The target is a TfoX N-terminal domain-containing protein from Bacteroidota.

Target sequence, possibly one domain of the protein: MAINQSQLDFIIDQLDGIGEFTHKRMFGGVGFFKDGIMFALLGNGIFNLRVDETNQEDFSAYGMKRFLATEEKKGLPYYEVPVDILEDKDQLTEWALKAFEVAVINKKK

Starting minibinder sequence: MSVEERVKAKFKKFGFDAEDFPDAITEDEALEAILQSAIAREDKSLVKRVLEDAKGNPQLVKDLKEFIDYMGFSLN

Predicted complex (target, then binder):
């Protein structure tokens, strides 16, 4: 599936408040990395943040689901970001930095 | 065999239907898609089978292992 450059540019701009990060294409999507640790992904046109038990309820309260989840599959440990959060730089910054902390903790395991 | 036939065979080997993965048009892309599904299912044995199938291609193995790491998926 082709990457929508306008969507990617918007996401990069919205993440402005988290400090330095990089992104690279991978497995048909885009991975987002801070300090070399992946905290987010764009797949199938959907922007997702890294989750664990400490933050996933914030997403499920909005009715969001794990990336690639179905009735048959649990999905990956990345949840769709609600549009209301994605469009609010301050809230996105808060959620993305938490996702980064989750990713750091899980990297050490 | 044609590339299309090899891709279909790759999916079938792992119990998948290539028609469910229209964006995977090479054997490497098929393994990538299979790996994603295996992780989404939390199927450690399937992940290990994908890595074993890829072992003749060191660059692919590296890419698959990096993806597993990015997902925080444990093979233990």
């Amino acid at each position: 599936m082709a990457i929508n450059q306008s969507q990617l540019d918007f996401i990069i701009d919205q993440l402005d408040g988290i400090g330095e990060f990089t992104h690279k294409r991978m497995f048909g999507g885009v991975g987002f990395f801070k300090d070399g640790i992946m905290f987010a992904l764009l797949g199938n046109g959907i922007f997702n943040l890294r989750v664990d038990e400490t933050n996933q309820e914030d997403f499920s309260a909005y009715g969001m689901k794990r990336f690639l989840a179905t009735e048959e599959k649990k999905g990956l440990p990345y949840y769709e970001v609600p549009v209301d959060i994605l469009e609010d730089k301050d809230q996105l910054t808060e959620w993305a930095l938490k996702a980064f902390e989750v990713a750091v903790i899980n990297k050490k395991k | 065999m044609s590339v299309e036939e090899r891709v279909k065979a790759k999916f079938k080997k792992f119990g998948f239907d290539a028609e469910d993965f229209p964006d995977a048009i090479t054997e490497d892309e098929a393994l990538e898609a299979i790996l994603q599904s295996a992780i989404a299912r939390e199927d450690k044995s399937l992940v290990k089978r994908v890595l074993e199938d890829a072992k003749g291609n060191p660059q692919l193995v590296k890419d698959l292992k990096e993806f597993i790491d990015y997902m925080g998926f444990s093979l233990n």

All structures and binding effects described here are computational predictions, and none comes from an experiment.

Round 1 introduces p.Asp63Tyr into the binder's fourth helix, where the aspartate only grazes Phe27, a loop residue of the target. The variant ranks far worse than the starting design, which remains the running best. No reliable binding pose emerges. A bulky ring may not fit beside Phe27, although without a pose this is only an inference.

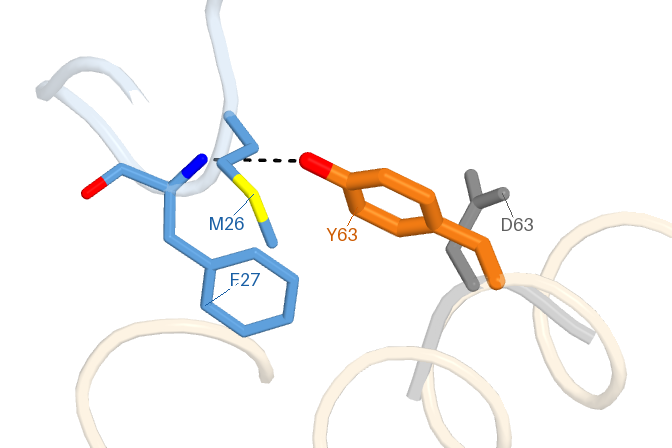
Close-up of p.Asp63Tyr with target Met26 and Phe27, showing the old side chain in gray, the new one in orange and target residues in blue. These views use one predicted model apiece and draw its polar contacts as dashes; the description keeps to bonds found in a majority of the models.

Round 2 tests p.Leu64Glu at the next position, where the leucine rests against target Phe27. The predicted binding is much worse, and the mutation is dropped. The complex cannot be modelled with confidence, plausibly because a charged carboxylate is a poor replacement for a hydrocarbon side chain next to an aromatic ring.

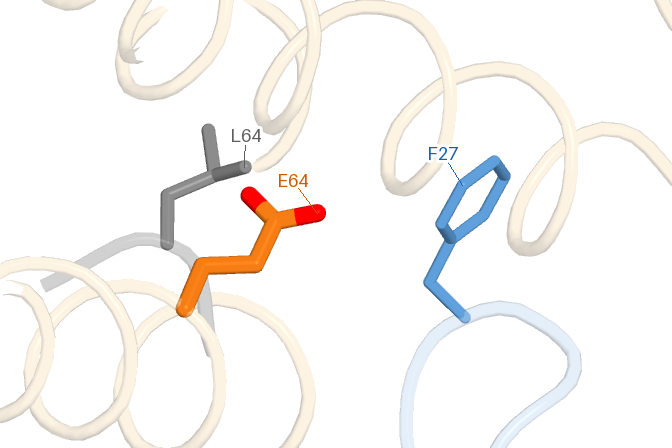
Close-up of p.Leu64Glu with target Phe27.

Round 3 combines p.Glu32Ser and p.Glu66Lys. Glu32, in the binder's second helix, lies against target Phe27, while Glu66, in the fourth, brushes target Lys24. The pair ranks worse and is not kept. Ser32 still touches Phe27 and binder Asp63 now joins it, but Lys66 finds no lasting partner. Binder Gln36 loses its contact with Phe27, and the hydrogen bonds from binder Asp23 to the target's Met1 backbone and from binder Tyr70 to target Lys24 disappear. Either the shorter side chain at 32 or a positive charge near Lys24 could be responsible.

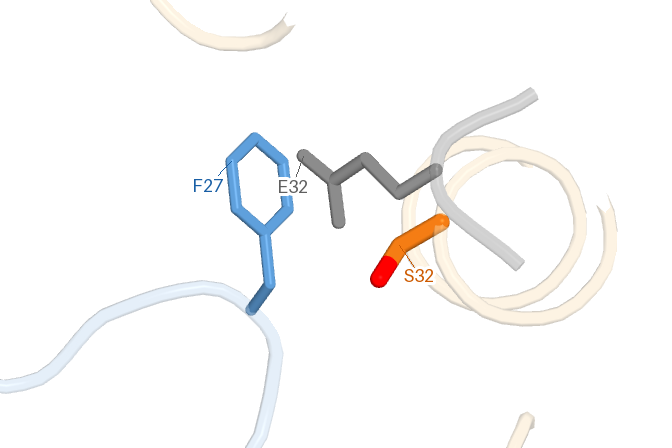
Close-up of p.Glu32Ser with target Phe27.

In round 4, p.Gly72Ser alters the loop after the binder's fourth helix, where the glycine makes only marginal contact with Arg50 on a target strand. This design is expected to be a stronger binder and becomes the running best. Ser72 forms a hydrogen bond with Arg50, while binder Met71 loses contact with target Met38. The small hydroxyl probably helps by giving the arginine a polar partner while adding little bulk.

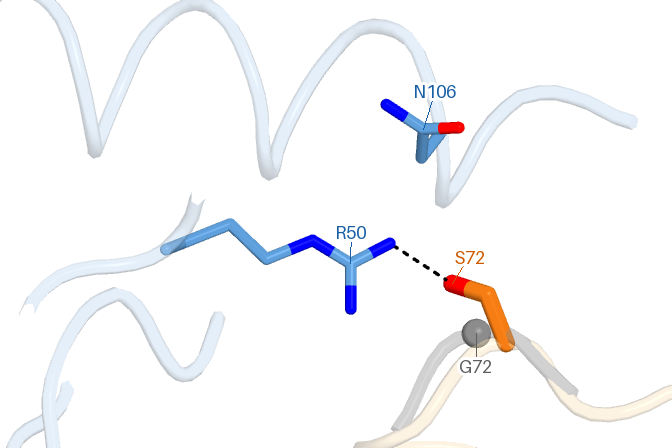
Close-up of p.Gly72Ser with target Arg50 and Asn106.

Round 5 applies p.Leu64Phe to the fourth-helix leucine that sits against target Phe27. The result ranks worse than the running best, so leucine stays. Phe64 also touches Phe27 but gains no other partner. Taken with the glutamate result, this suggests that the position needs the size and shape of leucine as well as its hydrophobicity.

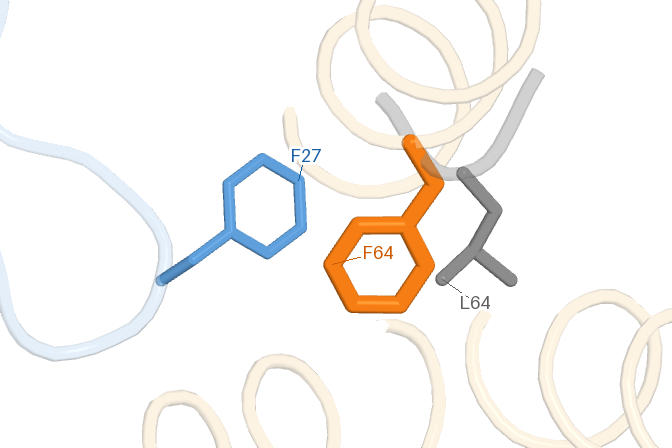
Close-up of p.Leu64Phe with target Phe27.

Round 6 makes the mutation p.Ile68Leu in the binder's fourth helix, at a residue with no persistent target contact. Predicted binding is essentially unchanged, and the running best keeps isoleucine. The leucine does not engage the target either, so exchanging these similar side chains probably matters little to the interface.

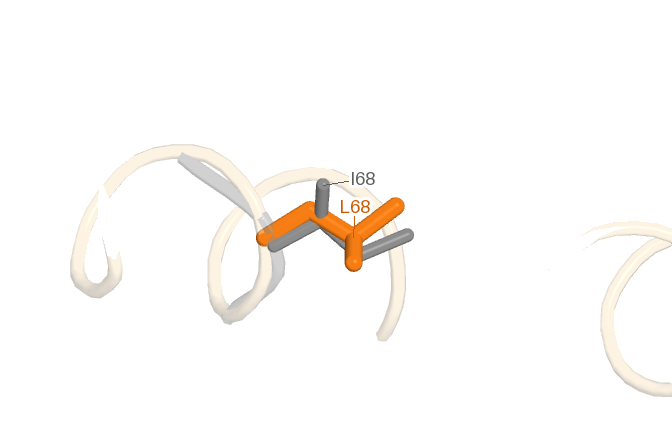
Close-up of p.Ile68Leu, with no target residue near enough to be drawn.

Round 7 examines p.Asp20Asn in a binder loop, where the aspartate has no regular partner on the target. The two designs rank about equally, and the mutation is not carried forward. Asn20 is likewise out of contact, and the negative charge here appears to contribute little.

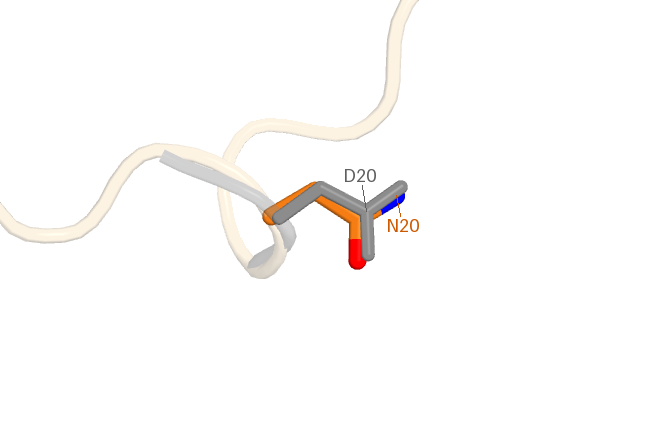
Close-up of p.Asp20Asn, with no target residue near enough to be drawn.

Round 8 places p.Ala40Pro in the binder's second helix. The alanine nestles against target Gly75, and its backbone is hydrogen-bonded to the backbone of target Lys74 and Gly75. The variant is expected to be a much weaker binder and is discarded. It yields no dependable pose. Proline lacks an amide hydrogen and tends to distort helices, and its ring takes up more room than a methyl group, so it probably disrupts this close approach of the main chains.

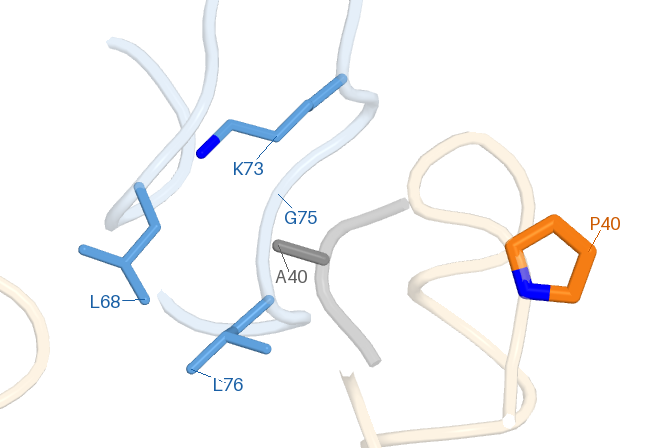
Close-up of p.Ala40Pro laid onto the earlier design's pose, with target Leu68, Lys73, Gly75 and Leu76.

Round 9 tries p.Met71Tyr in the fourth helix, where the methionine contacts target Leu76 and Tyr78. It ranks far below the running best and is rejected. Tyr71 keeps those partners and reaches target Leu41. Binder Gln36 and Ala40 also pick up target Leu68, and Ala40 meets target Leu76. However, binder Leu35 and Leu64 both come away from target Phe27, and binder Tyr70 loses its hydrogen bond to target Lys24. The rigid ring seems to shift the binder, trading central contacts for less useful ones.

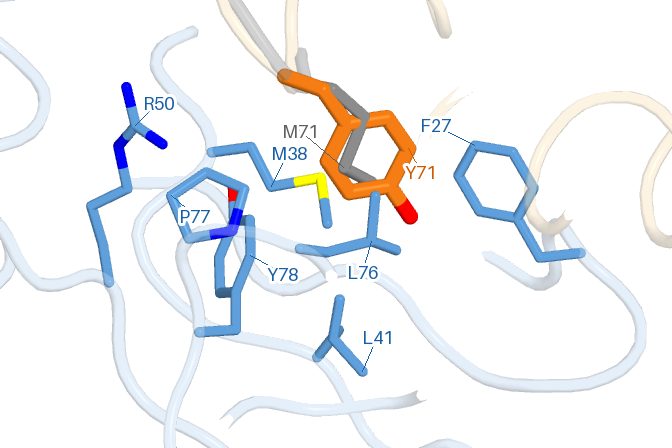
Close-up of p.Met71Tyr with target Phe27, Met38, Leu41, Arg50, Leu76, Pro77 and Tyr78.

In round 10, p.Glu32Leu replaces the second-helix glutamate that leans on target Phe27. This variant is predicted to bind far worse, and glutamate is retained. There is no trustworthy pose, so contacts cannot explain the loss. Leucine might seem a natural neighbour for phenylalanine, but the position may favor a long, unbranched side chain with a polar tip, which serine also fails to supply.

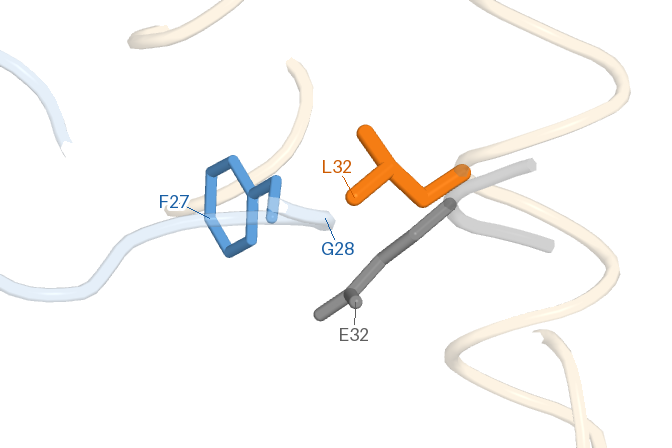
Close-up of p.Glu32Leu with target Phe27 and Gly28.

Round 11 introduces p.Asp23Met in a binder loop, where the aspartate in the running best touches target Met1. A weaker binder is expected, and the mutation is set aside. Met23 touches the same residue, so the contacts do not account for the difference. Aspartate may simply suit this loop better than a long hydrophobic side chain.

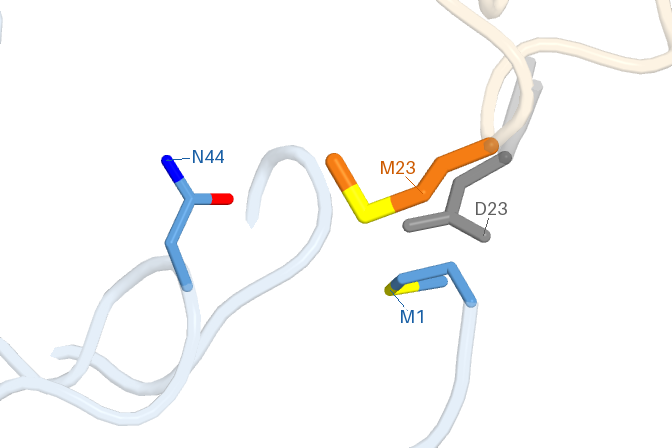
Close-up of p.Asp23Met with target Met1 and Asn44.

Round 12 pairs p.Glu4Lys with p.Gln36Met. Glu4, in the binder's first helix, makes no sustained target contact. Gln36, in the second, lies against target Phe27 and, in the running best, also forms a hydrogen bond with its backbone. The combination ranks worse, and neither mutation is kept. Lys4 stays clear of the target, while Met36 touches target Phe27 and Leu68 but loses the hydrogen bond. That loss is a plausible cause, though this round cannot separate the two mutations.

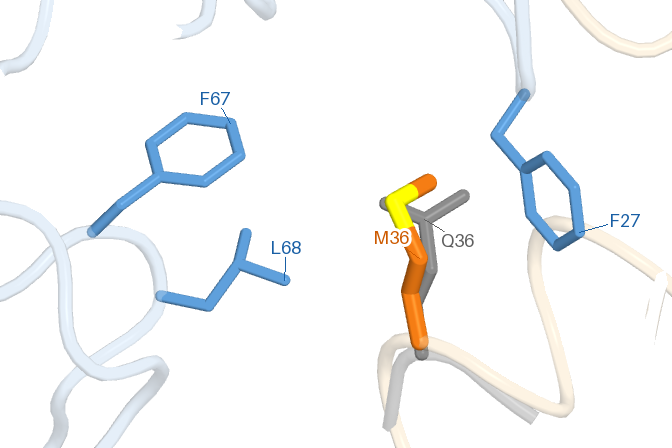
Close-up of p.Gln36Met with target Phe27, Phe67 and Leu68.

Round 13 tests p.Gln36Tyr at the same glutamine, which engages both the side of target Phe27 and its backbone. Binding is predicted to be far worse, leaving the running best unchanged. Tyr36 preserves a hydrogen bond to that backbone and extends its packing to target Phe67, Leu68 and Leu76. Elsewhere, binder Glu29 forms a salt bridge with target Arg25, binder Glu32 bonds to the Phe27 backbone, and binder Ala40 reaches target Leu76. Yet, as with p.Met71Tyr, binder Leu35 and Leu64 leave Phe27 and binder Tyr70 loses its bond to target Lys24. The large ring probably displaces the binder, and the new contacts do not compensate.

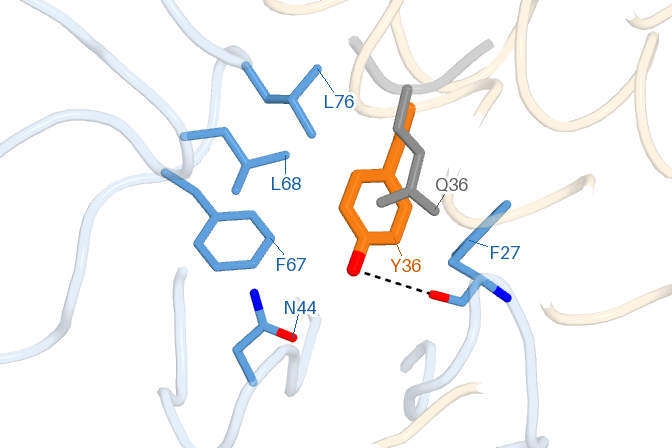
Close-up of p.Gln36Tyr with target Phe27, Asn44, Phe67, Leu68 and Leu76.

Round 14 combines p.Gln36Met with p.Asp53Glu. The glutamine packs and hydrogen-bonds at target Phe27, whereas Asp53, in the binder's third helix, has no stable target partner. This design is expected to be a weaker binder and is not adopted. Met36 touches Phe27 without the hydrogen bond, and Glu53 remains out of contact. Suspicion falls on the methionine, which is shared with round 12, although it is again accompanied by another mutation.

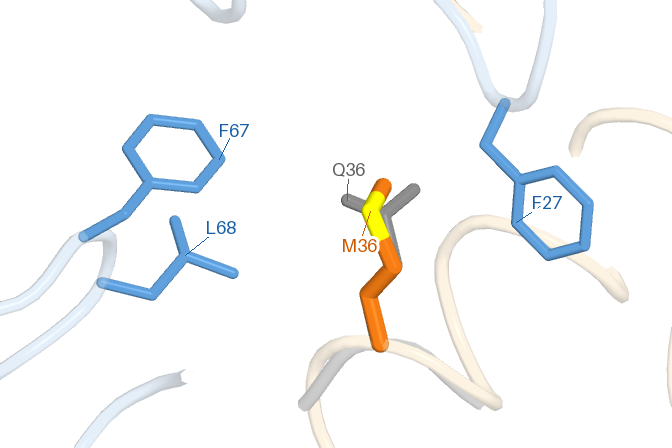
Close-up of p.Gln36Met with target Phe27, Phe67 and Leu68.

In round 15, p.Glu66Asp shortens the fourth-helix side chain that lightly touches target Lys24. The variant ranks better and takes over as the running best, with Ser72 retained. Asp66 has no consistent target contact, so the gain has no direct explanation at the interface. A short acidic residue may sit more comfortably here than longer glutamate or lysine, though lysine was tested only alongside p.Glu32Ser.

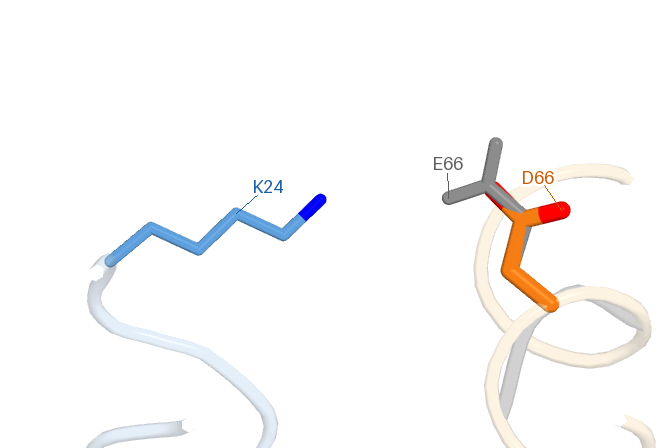
Close-up of p.Glu66Asp with target Lys24.

Round 16 applies p.Gln36Met alone, at the glutamine that contacts target Phe27 and bonds to its backbone. The design is predicted to bind worse than the running best, so glutamine stays. Met36 keeps the packing and binder Ala40 gains target Leu68, but the hydrogen bond is gone. Methionine is therefore unfavorable by itself and could account for rounds 12 and 14. Together with the tyrosine result, this suggests that position 36 needs both hydrogen bonding and modest bulk.

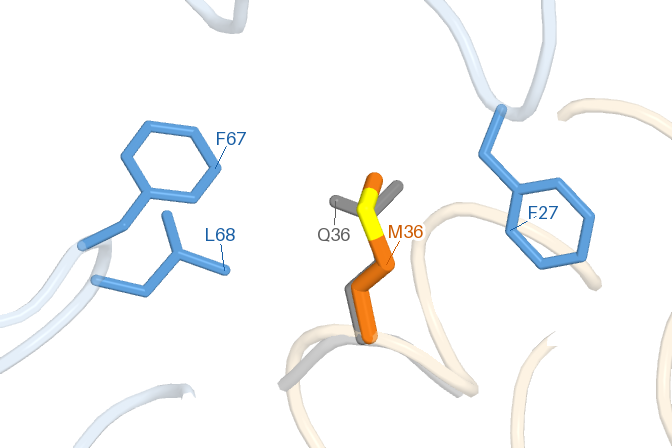
Close-up of p.Gln36Met with target Phe27, Phe67 and Leu68.

Round 17 brings p.Ser37Glu and p.Arg41Lys together in the binder's second helix. Ser37 only skims Lys73 in a target loop, while Arg41 lies against that lysine. A stronger binder is expected, and both mutations enter the running best. Glu37 forms a salt bridge with Lys73, Lys41 maintains the packing there, and binder Ala40 gains contact with target Leu68. The new pairing of opposite charges is an appealing explanation, but neither mutation is tested alone, so the credit belongs to the pair.

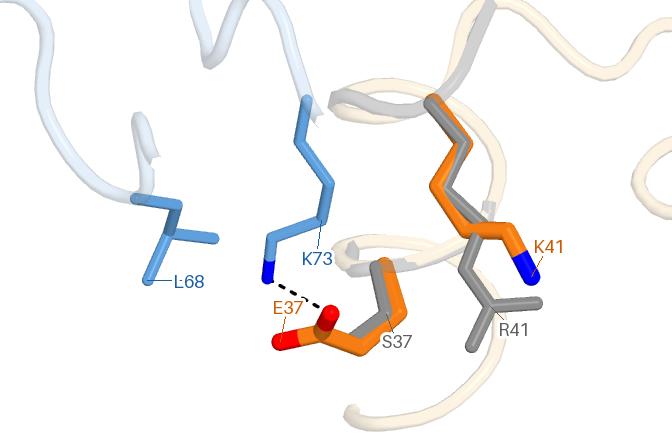
Close-up of p.Ser37Glu and p.Arg41Lys with target Leu68 and Lys73.

Round 18 tests p.Ala40Gln. The second-helix alanine now fits against target Leu68 and Gly75, with its backbone still hydrogen-bonded to that of target Lys74 and Gly75. The variant ranks far worse and is dropped. As with proline, no convincing pose is found. Glutamine retains its amide hydrogen and is well suited to helices, so lack of room is the likeliest explanation common to both.

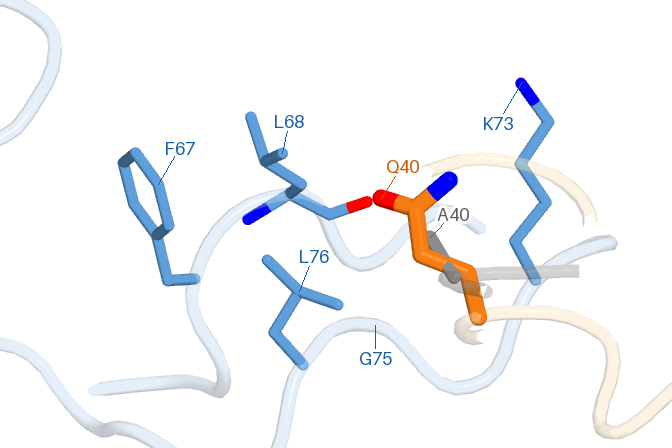
Close-up of p.Ala40Gln with target Phe67, Leu68, Lys73, Gly75 and Leu76.

The best design overall is that of round 17, carrying p.Ser37Glu, p.Arg41Lys, p.Glu66Asp and p.Gly72Ser. It ranks far better than the starting design, and its interface is predicted with confidence.

Final binder sequence: MSVEERVKAKFKKFGFDAEDFPDAITEDEALEAILQEAIAKEDKSLVKRVLEDAKGNPQLVKDLKDFIDYMSFSLN

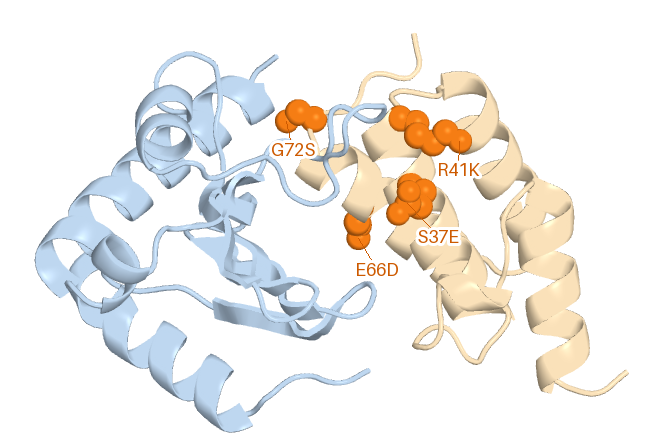
The whole final complex, with the target in pale blue, the binder in pale orange and the side chains that differ from the start as orange spheres.

The predictions favor a binder that surrounds target Phe27 with closely fitted side chains, supplied here by Glu32, Leu35, Gln36, Leu64 and Phe67. Position 64 does best with a medium-sized aliphatic residue, position 32 with glutamate, and position 36 with a slender amide that can bond to the Phe27 backbone. Along the target loop from Lys73 to Pro77, binder Ala40 appears to need its small size for backbone pairing, while binder Ile39 and the flexible Met71 cover target Leu76. Binder Tyr70, never varied, lies across target Met26, Phe33 and Met38 and makes hydrogen bonds with target Lys24 and Tyr78.

Around this core, the predictions favor polar or acidic partners for the target's basic residues: binder Ser72 for Arg50, binder Glu37 (introduced with Lys41) for Lys73, and the unchanged binder Asp69 for Lys107. Aspartate is also preferred at binder position 66, for reasons the contacts do not reveal. They disfavor aromatic rings at binder positions 36, 63, 64 and 71, a negative charge at 64, proline or a longer side chain at 40, and hydrophobic replacements at 23, 32 and 36. Above all, added contacts are not predicted to help when they pull the binder's leucines off target Phe27 and break the hydrogen bond to target Lys24.